# Tuning a minibinder against Darcynin

The target was Darcynin, from Actinomycetes: MSAAKTEPPVTAFMLVKTTPEWLALTVQERVDAFTTQVLPAIEAKTTGVRSRFYDTEFYSARVTDVWVWEAEDHHAYQRLIDALRETPFWDRYFEVIDLLVGTENGYARTYGLEPVATITT

The starting design was a helical minibinder of 78 residues: SREISKEEIEEVLENSEDILKDLERLIEEAGDRAEELFDRLEDAVYELEDEGKISFRRAFQIAVIINFLKRAYRRRNQ

Here is the predicted structure of the unmutated complex.
């Protein structure tokens, strides 16, 4: 039982497509853009956020990447989105196609049940 | 081309001062095994962040760089 929190962590699946402006950048330019313009903005606005992403361009022409953001609560998530919208990430380098947001084990939480455990060997 | 050890990968991910340059070097050294290396790098980033051995900032930066390098590699080899 988490004694310190009243809100559950949030997971966001951000489905994006690279834009022509992004595709015109070299690898070094992309690294520089993230390092100087995106990361600092996130760090200035929020903590308690983790990111993973998946390269999906071989599987979908419409969605080239899925960014998975894990935020410790809704407030951290909201501040993350506010930060991203202030950077070239949002609408300049990536078109945000869809944003699917939820909480882990929400069904069990809603009905007072034990979570379905993720079991792999 | 050479096989890059797990220990060498983790050392770079944890301690490299110039991640882009060091990852570019590893990819060049891996040669025709670069696709395997990308998979191993991605797995290692997740593992190290989950274990708390690298920060959010570092993991984010590294994941981004791996993705960019992988795409650049594939364009050169098509």
């Amino acid at each position: 039982m988490s004694a310190a929190k009243t809100e559950p962590p949030v997971t966001a699946f951000m489905l994006v497509k690279t834009t022509p402006e992004w595709l015109a950048l070299t690898v070094q330019e992309r690294v520089d853009a993230f390092t100087t313009q995106v990361l600092p903005a996130i760090e200035a606005k929020t903590t308690g956020v983790r990111s993973r992403f998946y390269d999906t361009e071989f599987y979908s022409a419409r969605v080239t990447d899925v960014w998975v953001w894990e935020a410790e609560d809704h407030h951290a998530y909201q501040r993350l989105i506010d930060a991203l919208r202030e950077t070239p990430f949002w609408d300049r380098y990536f078109e945000v196609i869809d944003l699917l947001v939820g909480t882990e084990n929400g069904y069990a939480r809603t009905y007072g049940l034990e979570p379905v455990a993720t079991i792999t060997t | 081309s050479r096989e890059i050890s797990k220990e060498e990968i983790e050392e770079v991910l944890e301690n490299s001062e110039d991640i882009l340059k060091d990852l570019e070097r590893l990819i060049e050294e891996a040669g025709d095994r670069a696709e395997e290396l990308f998979d191993r790098l991605e797995d290692a980033v997740y593992e190290l962040e989950d274990e708390g051995k690298i920060s959010f900032r570092r993991a984010f930066q590294i994941a981004v760089i791996i993705n960019f390098l992988k795409r650049a590699y594939r364009r050169r080899n098509q």

The site on Darcynin spans helices and neighbouring strands. The helices offer mostly nonpolar side chains, with W22, V27 and V31 beside R30 at one end, F34 in the middle, and L39 and I42 at the other end. The strands add the aromatic F53 and W67, the basic R50 and R52, and the acidic D55 and D65, with E57 on a nearby loop.

All structures and binding effects described here were computed, and none was measured. Each candidate was made from the best design so far and compared with it. Swaps always refer to positions in the binder.

## 1. R to K at position 57

Swapping R to K at position 57, in the binder's fourth helix, was predicted to be neutral. The starting design had no reliable placement on the target, and exchanging one long, positive side chain for another did not supply one. The starting design was kept.

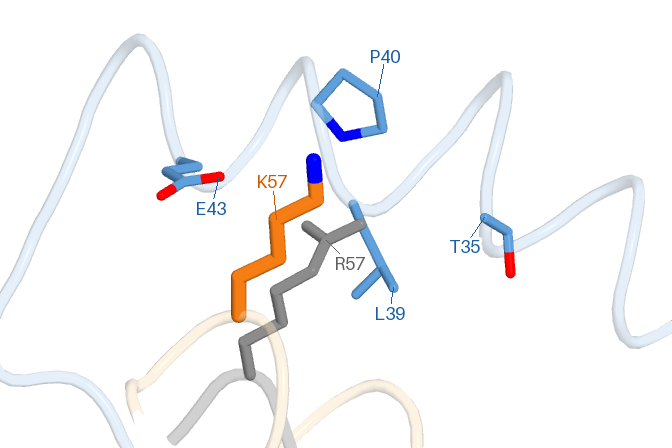
R to K at position 57, with the old side chain in gray, the new one in orange, and target T35, L39, P40 and E43 in blue. In every panel, a dashed line is a polar contact in that particular model; the description keeps to bonds found in a majority of the models.

## 2. Y to I at position 46 and L to M at position 69

Pairing Y to I at position 46, in the third helix, with L to M at position 69, in the fourth, left predicted binding about the same. The binder's placement remained uncertain, so there were no trustworthy contacts to interpret. Neither swap was retained.

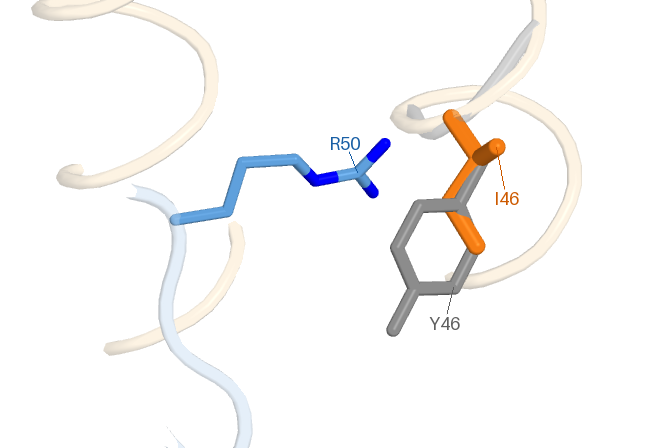
Y to I at position 46 near target R50, with the old binder laid onto the new pose.

## 3. E to Q at position 49

Predicted affinity was essentially unchanged by E to Q at position 49. The swap removed a negative charge from the third helix while preserving the side chain's shape, but the binder still had no well-defined position, and E49 stayed.

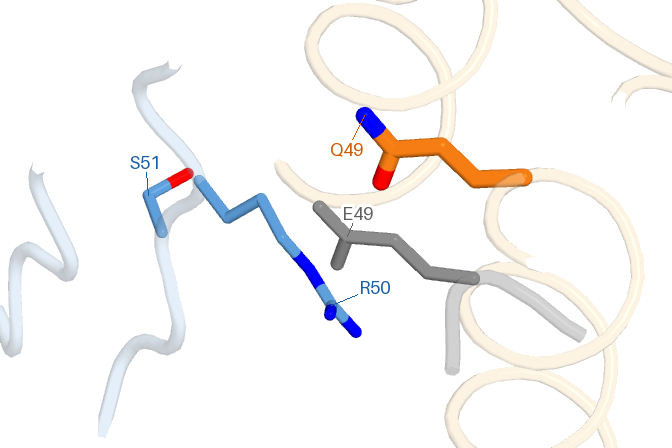
E to Q at position 49, shown with target R50 and S51.

## 4. R to W at position 57

The swap of R to W at position 57 was predicted to strengthen binding. The binder now took up a definite position, with W57 resting against L39, I42 and E43 on a target helix. A broad indole ring can cover leucine and isoleucine side chains, which probably suited this patch better than the charged tip of arginine or lysine. This candidate became the best design so far.

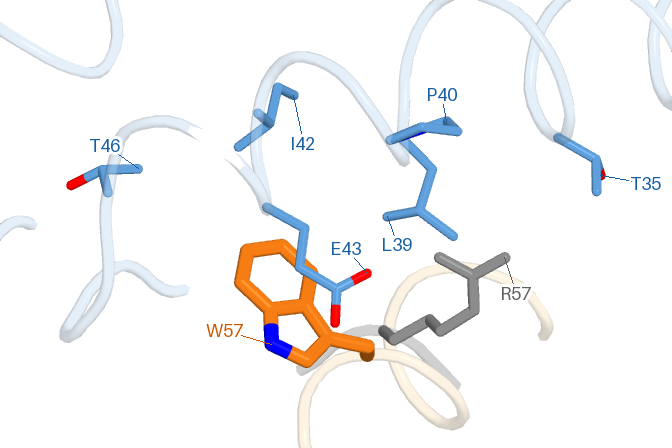
R to W at position 57 among target T35, L39, P40, I42, E43 and T46.

## 5. Q to N at position 61

With Q to N at position 61, predicted binding was weaker. Binder Q61, a helical turn from W57, had lain against target L39, and with asparagine the binder could no longer be placed reliably. Asparagine has the same amide on a chain one carbon shorter, which suggests that reach mattered here. Q61 was kept.

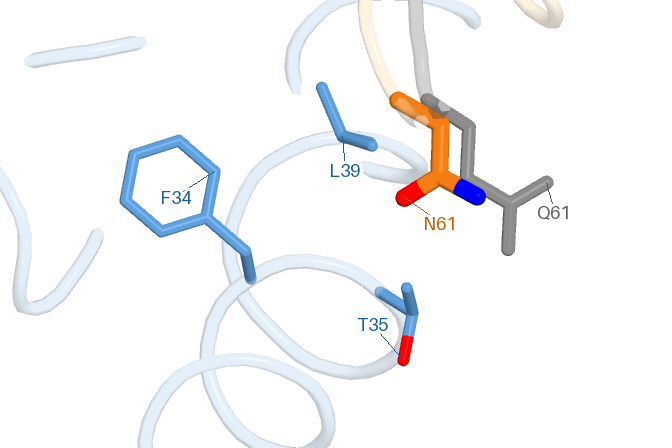
Q to N at position 61 beside target F34, T35 and L39.

## 6. L to M at position 69

Tried alone, L to M at position 69 was predicted to be neutral. Both side chains only grazed target V27, as one might expect at the rim of an interface. Binder L20 picked up contact with target V27, and binder F68 with target F89, but these brought no clear benefit and the swap was dropped.

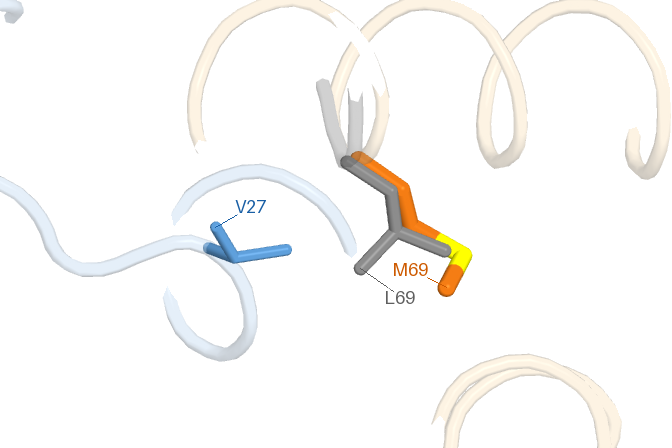
L to M at position 69 next to target V27.

## 7. Y to R at position 46 and D to K at position 50

Combining Y to R at position 46 with D to K at position 50 made little difference to predicted affinity. Binder Y46 had leaned on target R52, and binder D50 had formed a salt bridge with target R50. Neither new residue held a lasting contact, plausibly because positive side chains now faced a positive surface.

Binder V64 gained contact with target W67, so the lost interactions were either minor or offset. The best design so far did not change.

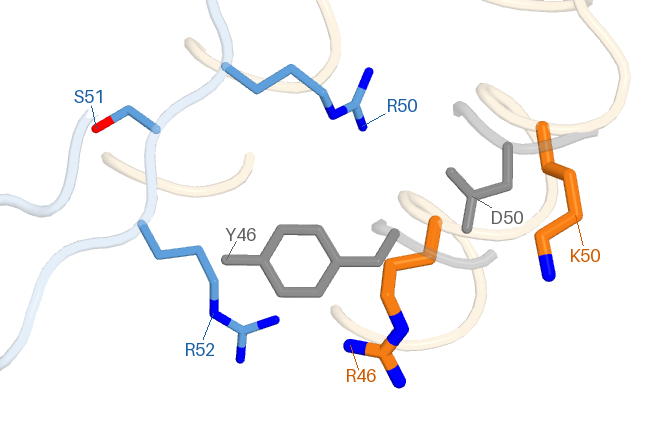
Y to R at position 46 and D to K at position 50, with target R50, S51 and R52.

## 8. F to I at position 68 and A to F at position 72

The candidate with F to I at position 68 and A to F at position 72 was expected to be a stronger binder. Binder F68 had touched target W22, R30, V31 and F34, whereas I68 gave up F34, kept the others and added V27. A turn further along, A72 had hardly reached target V27, while F72 lay across T26, V27 and R30.

Elsewhere, binder L20, Q61 and A63 gained contact with target V27, T35 and F53, respectively, and binder F56 lost target V49. A compact side chain followed by a large ring may have fitted around V27 better, though neither swap can be credited alone. Both were carried forward with W57.

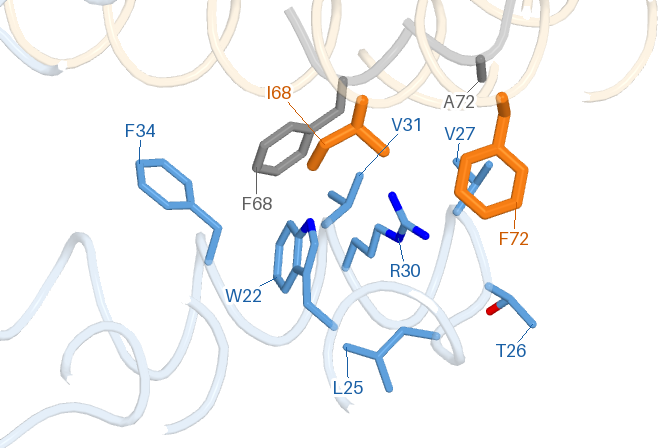
F to I at position 68 and A to F at position 72, with target W22, T26, V27, R30, V31 and F34.

## 9. W to Y at position 57

Predicted binding held about level with W to Y at position 57. Tyrosine stayed against target I42 and E43, lost L39, and made a hydrogen bond to the backbone of T46. Binder D50 gained a salt bridge with target R50 and binder F56 regained target V49, while binder F60 and Q61 lost target S51 and T35, respectively. Either aromatic ring seemed to serve this patch, and W57 remained.

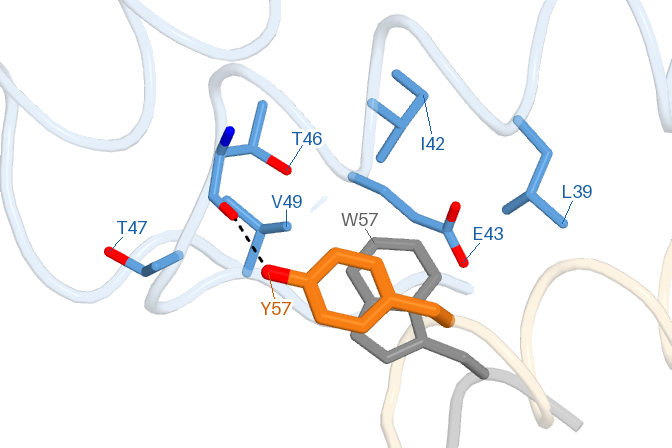
W to Y at position 57 among target L39, I42, E43, T46, T47 and V49.

## 10. R to E at position 75

Reversing a charge with R to E at position 75 was predicted to be neutral. Binder R75 had sat close to the similarly charged target R30. Glutamate removed that pairing but only brushed R30, forming no salt bridge. Near the binder's end, water may have screened the repulsion so that there was little to gain. The swap was not kept.

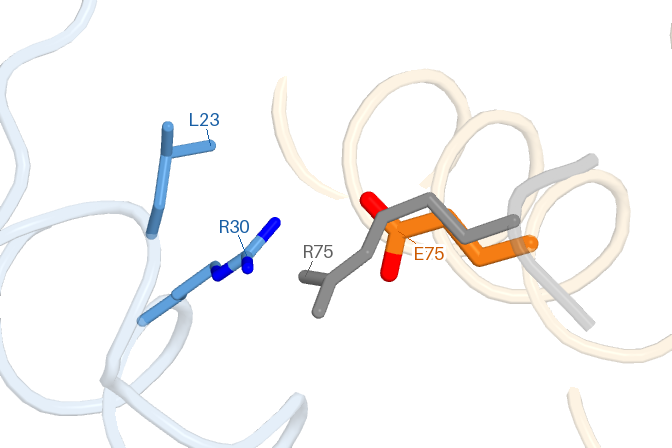
R to E at position 75 near target L23 and R30.

## 11. W to Y at position 57 and I to W at position 68

Predicted affinity decreased sharply when W to Y at position 57 was joined by I to W at position 68. Binder W57 and I68 had engaged opposite ends of the target's helical surface, and this candidate had no dependable placement. Because Y57 alone had been tolerated, W68 was the likelier cause. Tryptophan may have been too bulky for the space among target W22, V27, R30 and V31. Both swaps were discarded.

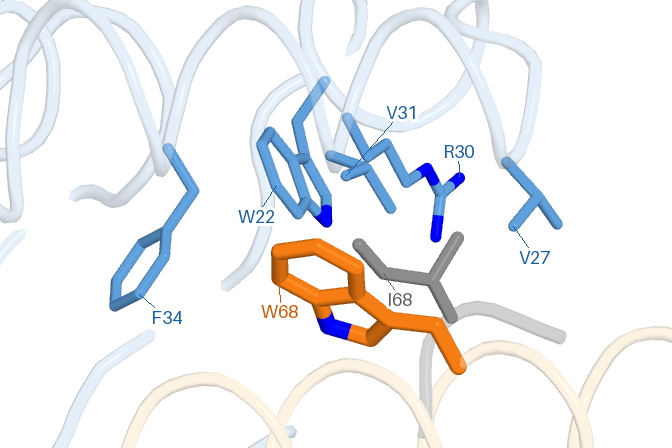
I to W at position 68, with target W22, V27, R30, V31 and F34.

## 12. I to K at position 68

The swap of I to K at position 68 was predicted to be strongly deleterious. Isoleucine had nestled among target W22, V27, R30 and V31, but with lysine the binder's position became uncertain. Filling the same space would probably have meant burying a positive charge in nonpolar surroundings, right beside an arginine. I68 stayed.

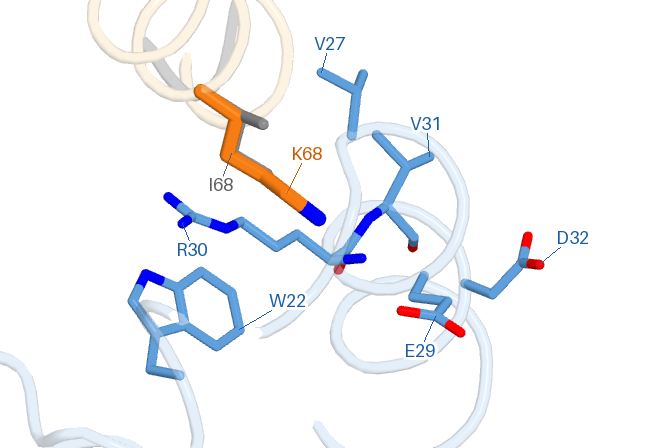
I to K at position 68 near target W22, V27, R30 and V31, with the variant laid onto the earlier design's pose.

## 13. I to E at position 68

With I to E at position 68, predicted binding was much weaker. Glutamate formed a salt bridge with target R30 and still touched W22, but it lost V27 and V31. The ion pair apparently could not repay the lost nonpolar packing and the cost of stripping water from a carboxylate. With both charges disfavored, this position appeared to need a hydrophobic side chain, and I68 was retained.

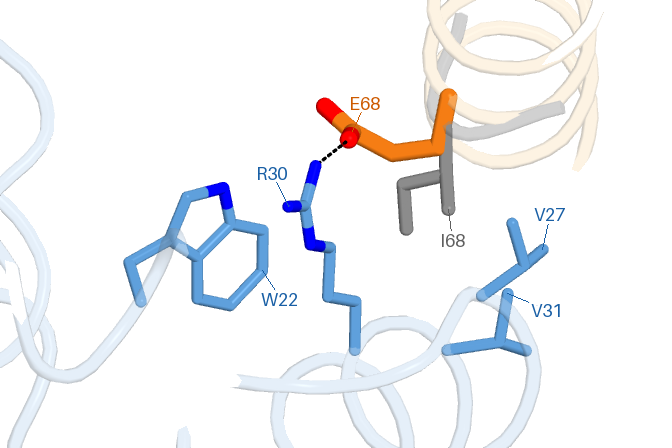
I to E at position 68 among target W22, V27, R30 and V31.

## 14. F to L at position 60

Predicted affinity increased with F to L at position 60. Phenylalanine had contacted target F34, L39, S51, F53, W67 and W69, where helix meets strands. Leucine kept only L39, F53 and W67, while binder W57 gained target V49.

The contacts alone do not explain the improvement. One possibility is that the ring was crowded and the smaller side chain let the helix settle more comfortably. This candidate became the best design so far.

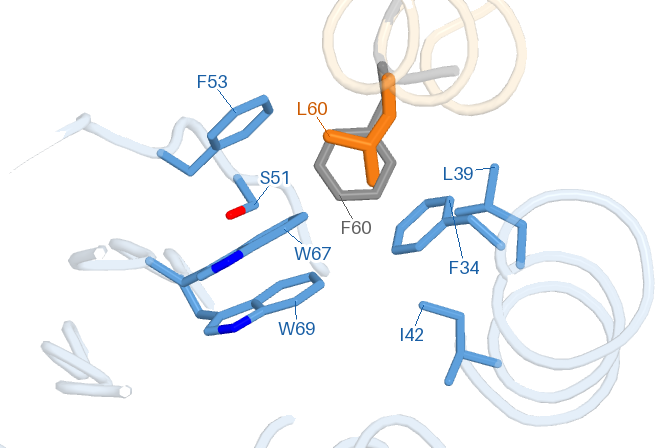
F to L at position 60, with target F34, L39, I42, S51, F53, W67 and W69.

## 15. Y to D at position 46 and A to F at position 63

Together, Y to D at position 46 and A to F at position 63 were predicted to weaken binding. Aspartate lost the tyrosine's contact with target R52 and formed no stable replacement, despite its complementary charge. Binder F63 touched target F53, as alanine had, but binder L60 lost its own contact with that ring.

Binder F56 and W57 gained target V49 and T46, respectively, and binder R75 no longer sat near target R30, yet these changes did not compensate. Either the loss at position 46 or crowding around target F53 could have been responsible. Neither swap was kept.

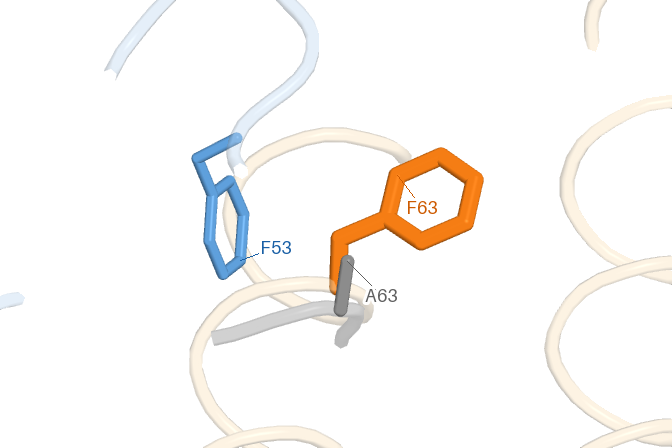
A to F at position 63 beside target F53.

## 16. A to R at position 63 and R to K at position 71

The pairing of A to R at position 63 with R to K at position 71 was predicted to be neutral. Binder R63 still lay against target F53, perhaps using the flexible, nonpolar part of its chain.

Binder K71 preserved the salt bridges to target D55, E57 and D65, but lost arginine's packing against E57 and its hydrogen bond to the T64 backbone. Binder R74 also lost target F58. Keeping a positive charge at the acidic patch may have been enough. The best design so far stood.

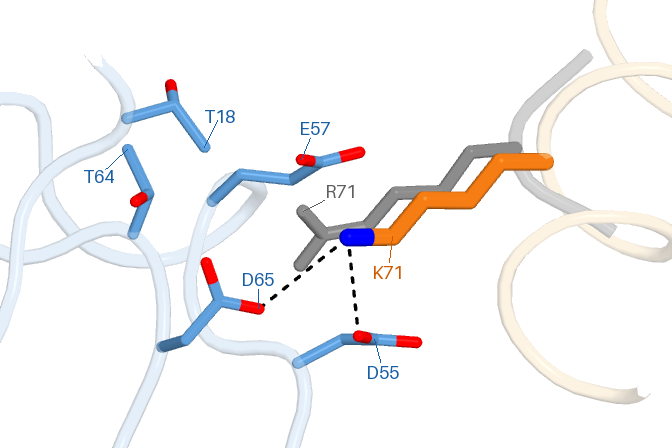
R to K at position 71, with target T18, D55, E57, T64 and D65.

## 17. E to Y at position 49 and N to F at position 67

The candidate carrying E to Y at position 49 and N to F at position 67 was expected to be a much weaker binder. Binder E49 had formed a salt bridge with target R50, whereas tyrosine only skimmed G48. Binder N67 had touched target F53 and hydrogen-bonded to D55. Phenylalanine lost that bond while contacting F53, D65, W67 and F94.

Binder Y46 gained packing against target R50 and a hydrogen bond to the S51 backbone, and binder D50 formed a salt bridge with target R50. Meanwhile, binder F56 lost target R50 and S51, and binder W57 lost target I42. Replacing matched polar partners with rings may have shifted the interface, but the effects of the swaps could not be separated. Both were dropped.

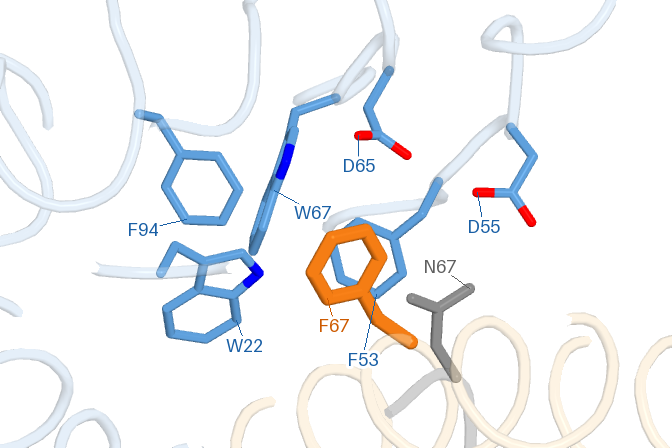
N to F at position 67 among target W22, F53, D55, D65, W67 and F94.

## 18. V to T at position 64 and I to L at position 65

Predicted binding was far weaker after V to T at position 64 and I to L at position 65. Binder V64 had sat against target F34, F53 and W67, and binder I65 against target V31. After the swaps, no reliable arrangement emerged. Threonine may have put an unpartnered hydroxyl among aromatic rings, or leucine's different branching may have spoiled the fit. Neither was tested alone, and neither was retained.

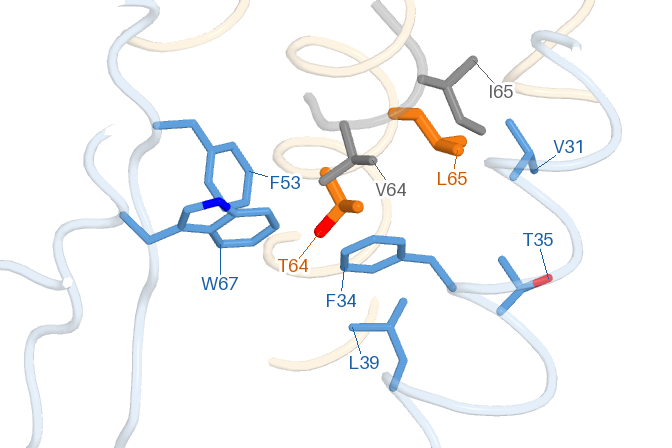
V to T at position 64 and I to L at position 65, with target V31, F34, T35, L39, F53 and W67.

## 19. R to K at position 71

On its own, R to K at position 71 left predicted affinity about the same. Lysine kept the salt bridges to target D55, E57 and D65, along with the packing against E57. The hydrogen bond to the target T64 backbone disappeared, as did the contact of binder R74 with target F58. This supported the inference that either positive side chain could serve here. R71 stayed.

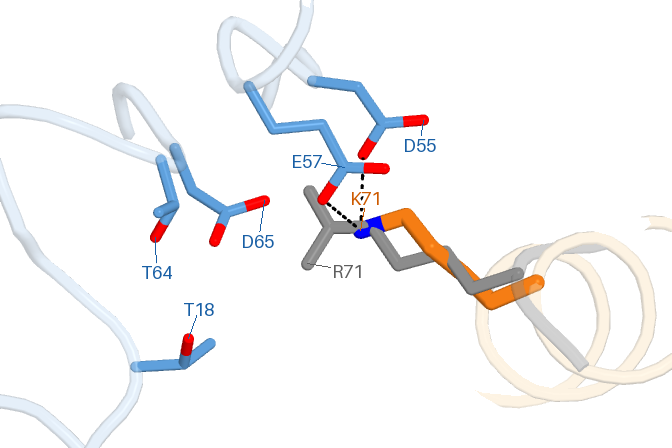
R to K at position 71 beside target T18, D55, E57, T64 and D65.

## The resulting design

The best design overall was candidate 14: SREISKEEIEEVLENSEDILKDLERLIEEAGDRAEELFDRLEDAVYELEDEGKISFWRALQIAVIINILKRFYRRRNQ

It carried R to W at position 57, F to L at position 60, F to I at position 68 and A to F at position 72. Its predicted binding was far stronger than that of the starting design, and its interface was modelled with confidence.

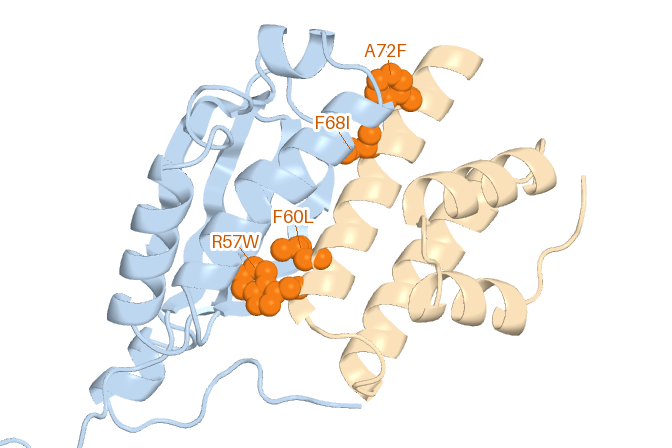
The whole final complex, with the target in pale blue, the binder in pale orange, and side chains that differ from the start as orange spheres.

## What Darcynin wants from a binder

The predictions favor a well-fitted nonpolar face on the binder's fourth helix. Position 57 suits an aromatic ring, W or Y, against the target helix around I42. Position 60 prefers leucine to phenylalanine beside target F53 and W67. Isoleucine at 68 together with phenylalanine at 72 suits the surface around target V27. Between them, the predictions favor keeping glutamine's reach at 61 and the branched, nonpolar pair V64 and I65.

Polar contacts border that face in the model. Arginine or lysine at binder position 71 meets target D55, E57 and D65, binder N67 and K70 engage target D55, and binder E49 pairs with target R50. Binder positions 69 and 75 were indifferent to the swaps tried.

The predictions argue against either charge at position 68, probably against tryptophan there, and against shortening Q61. They also disfavor three pairs of binder residues: D46 with F63, Y49 with F67, and T64 with L65. Extra bulk or a new salt bridge is best avoided when it comes at the expense of the nonpolar fit.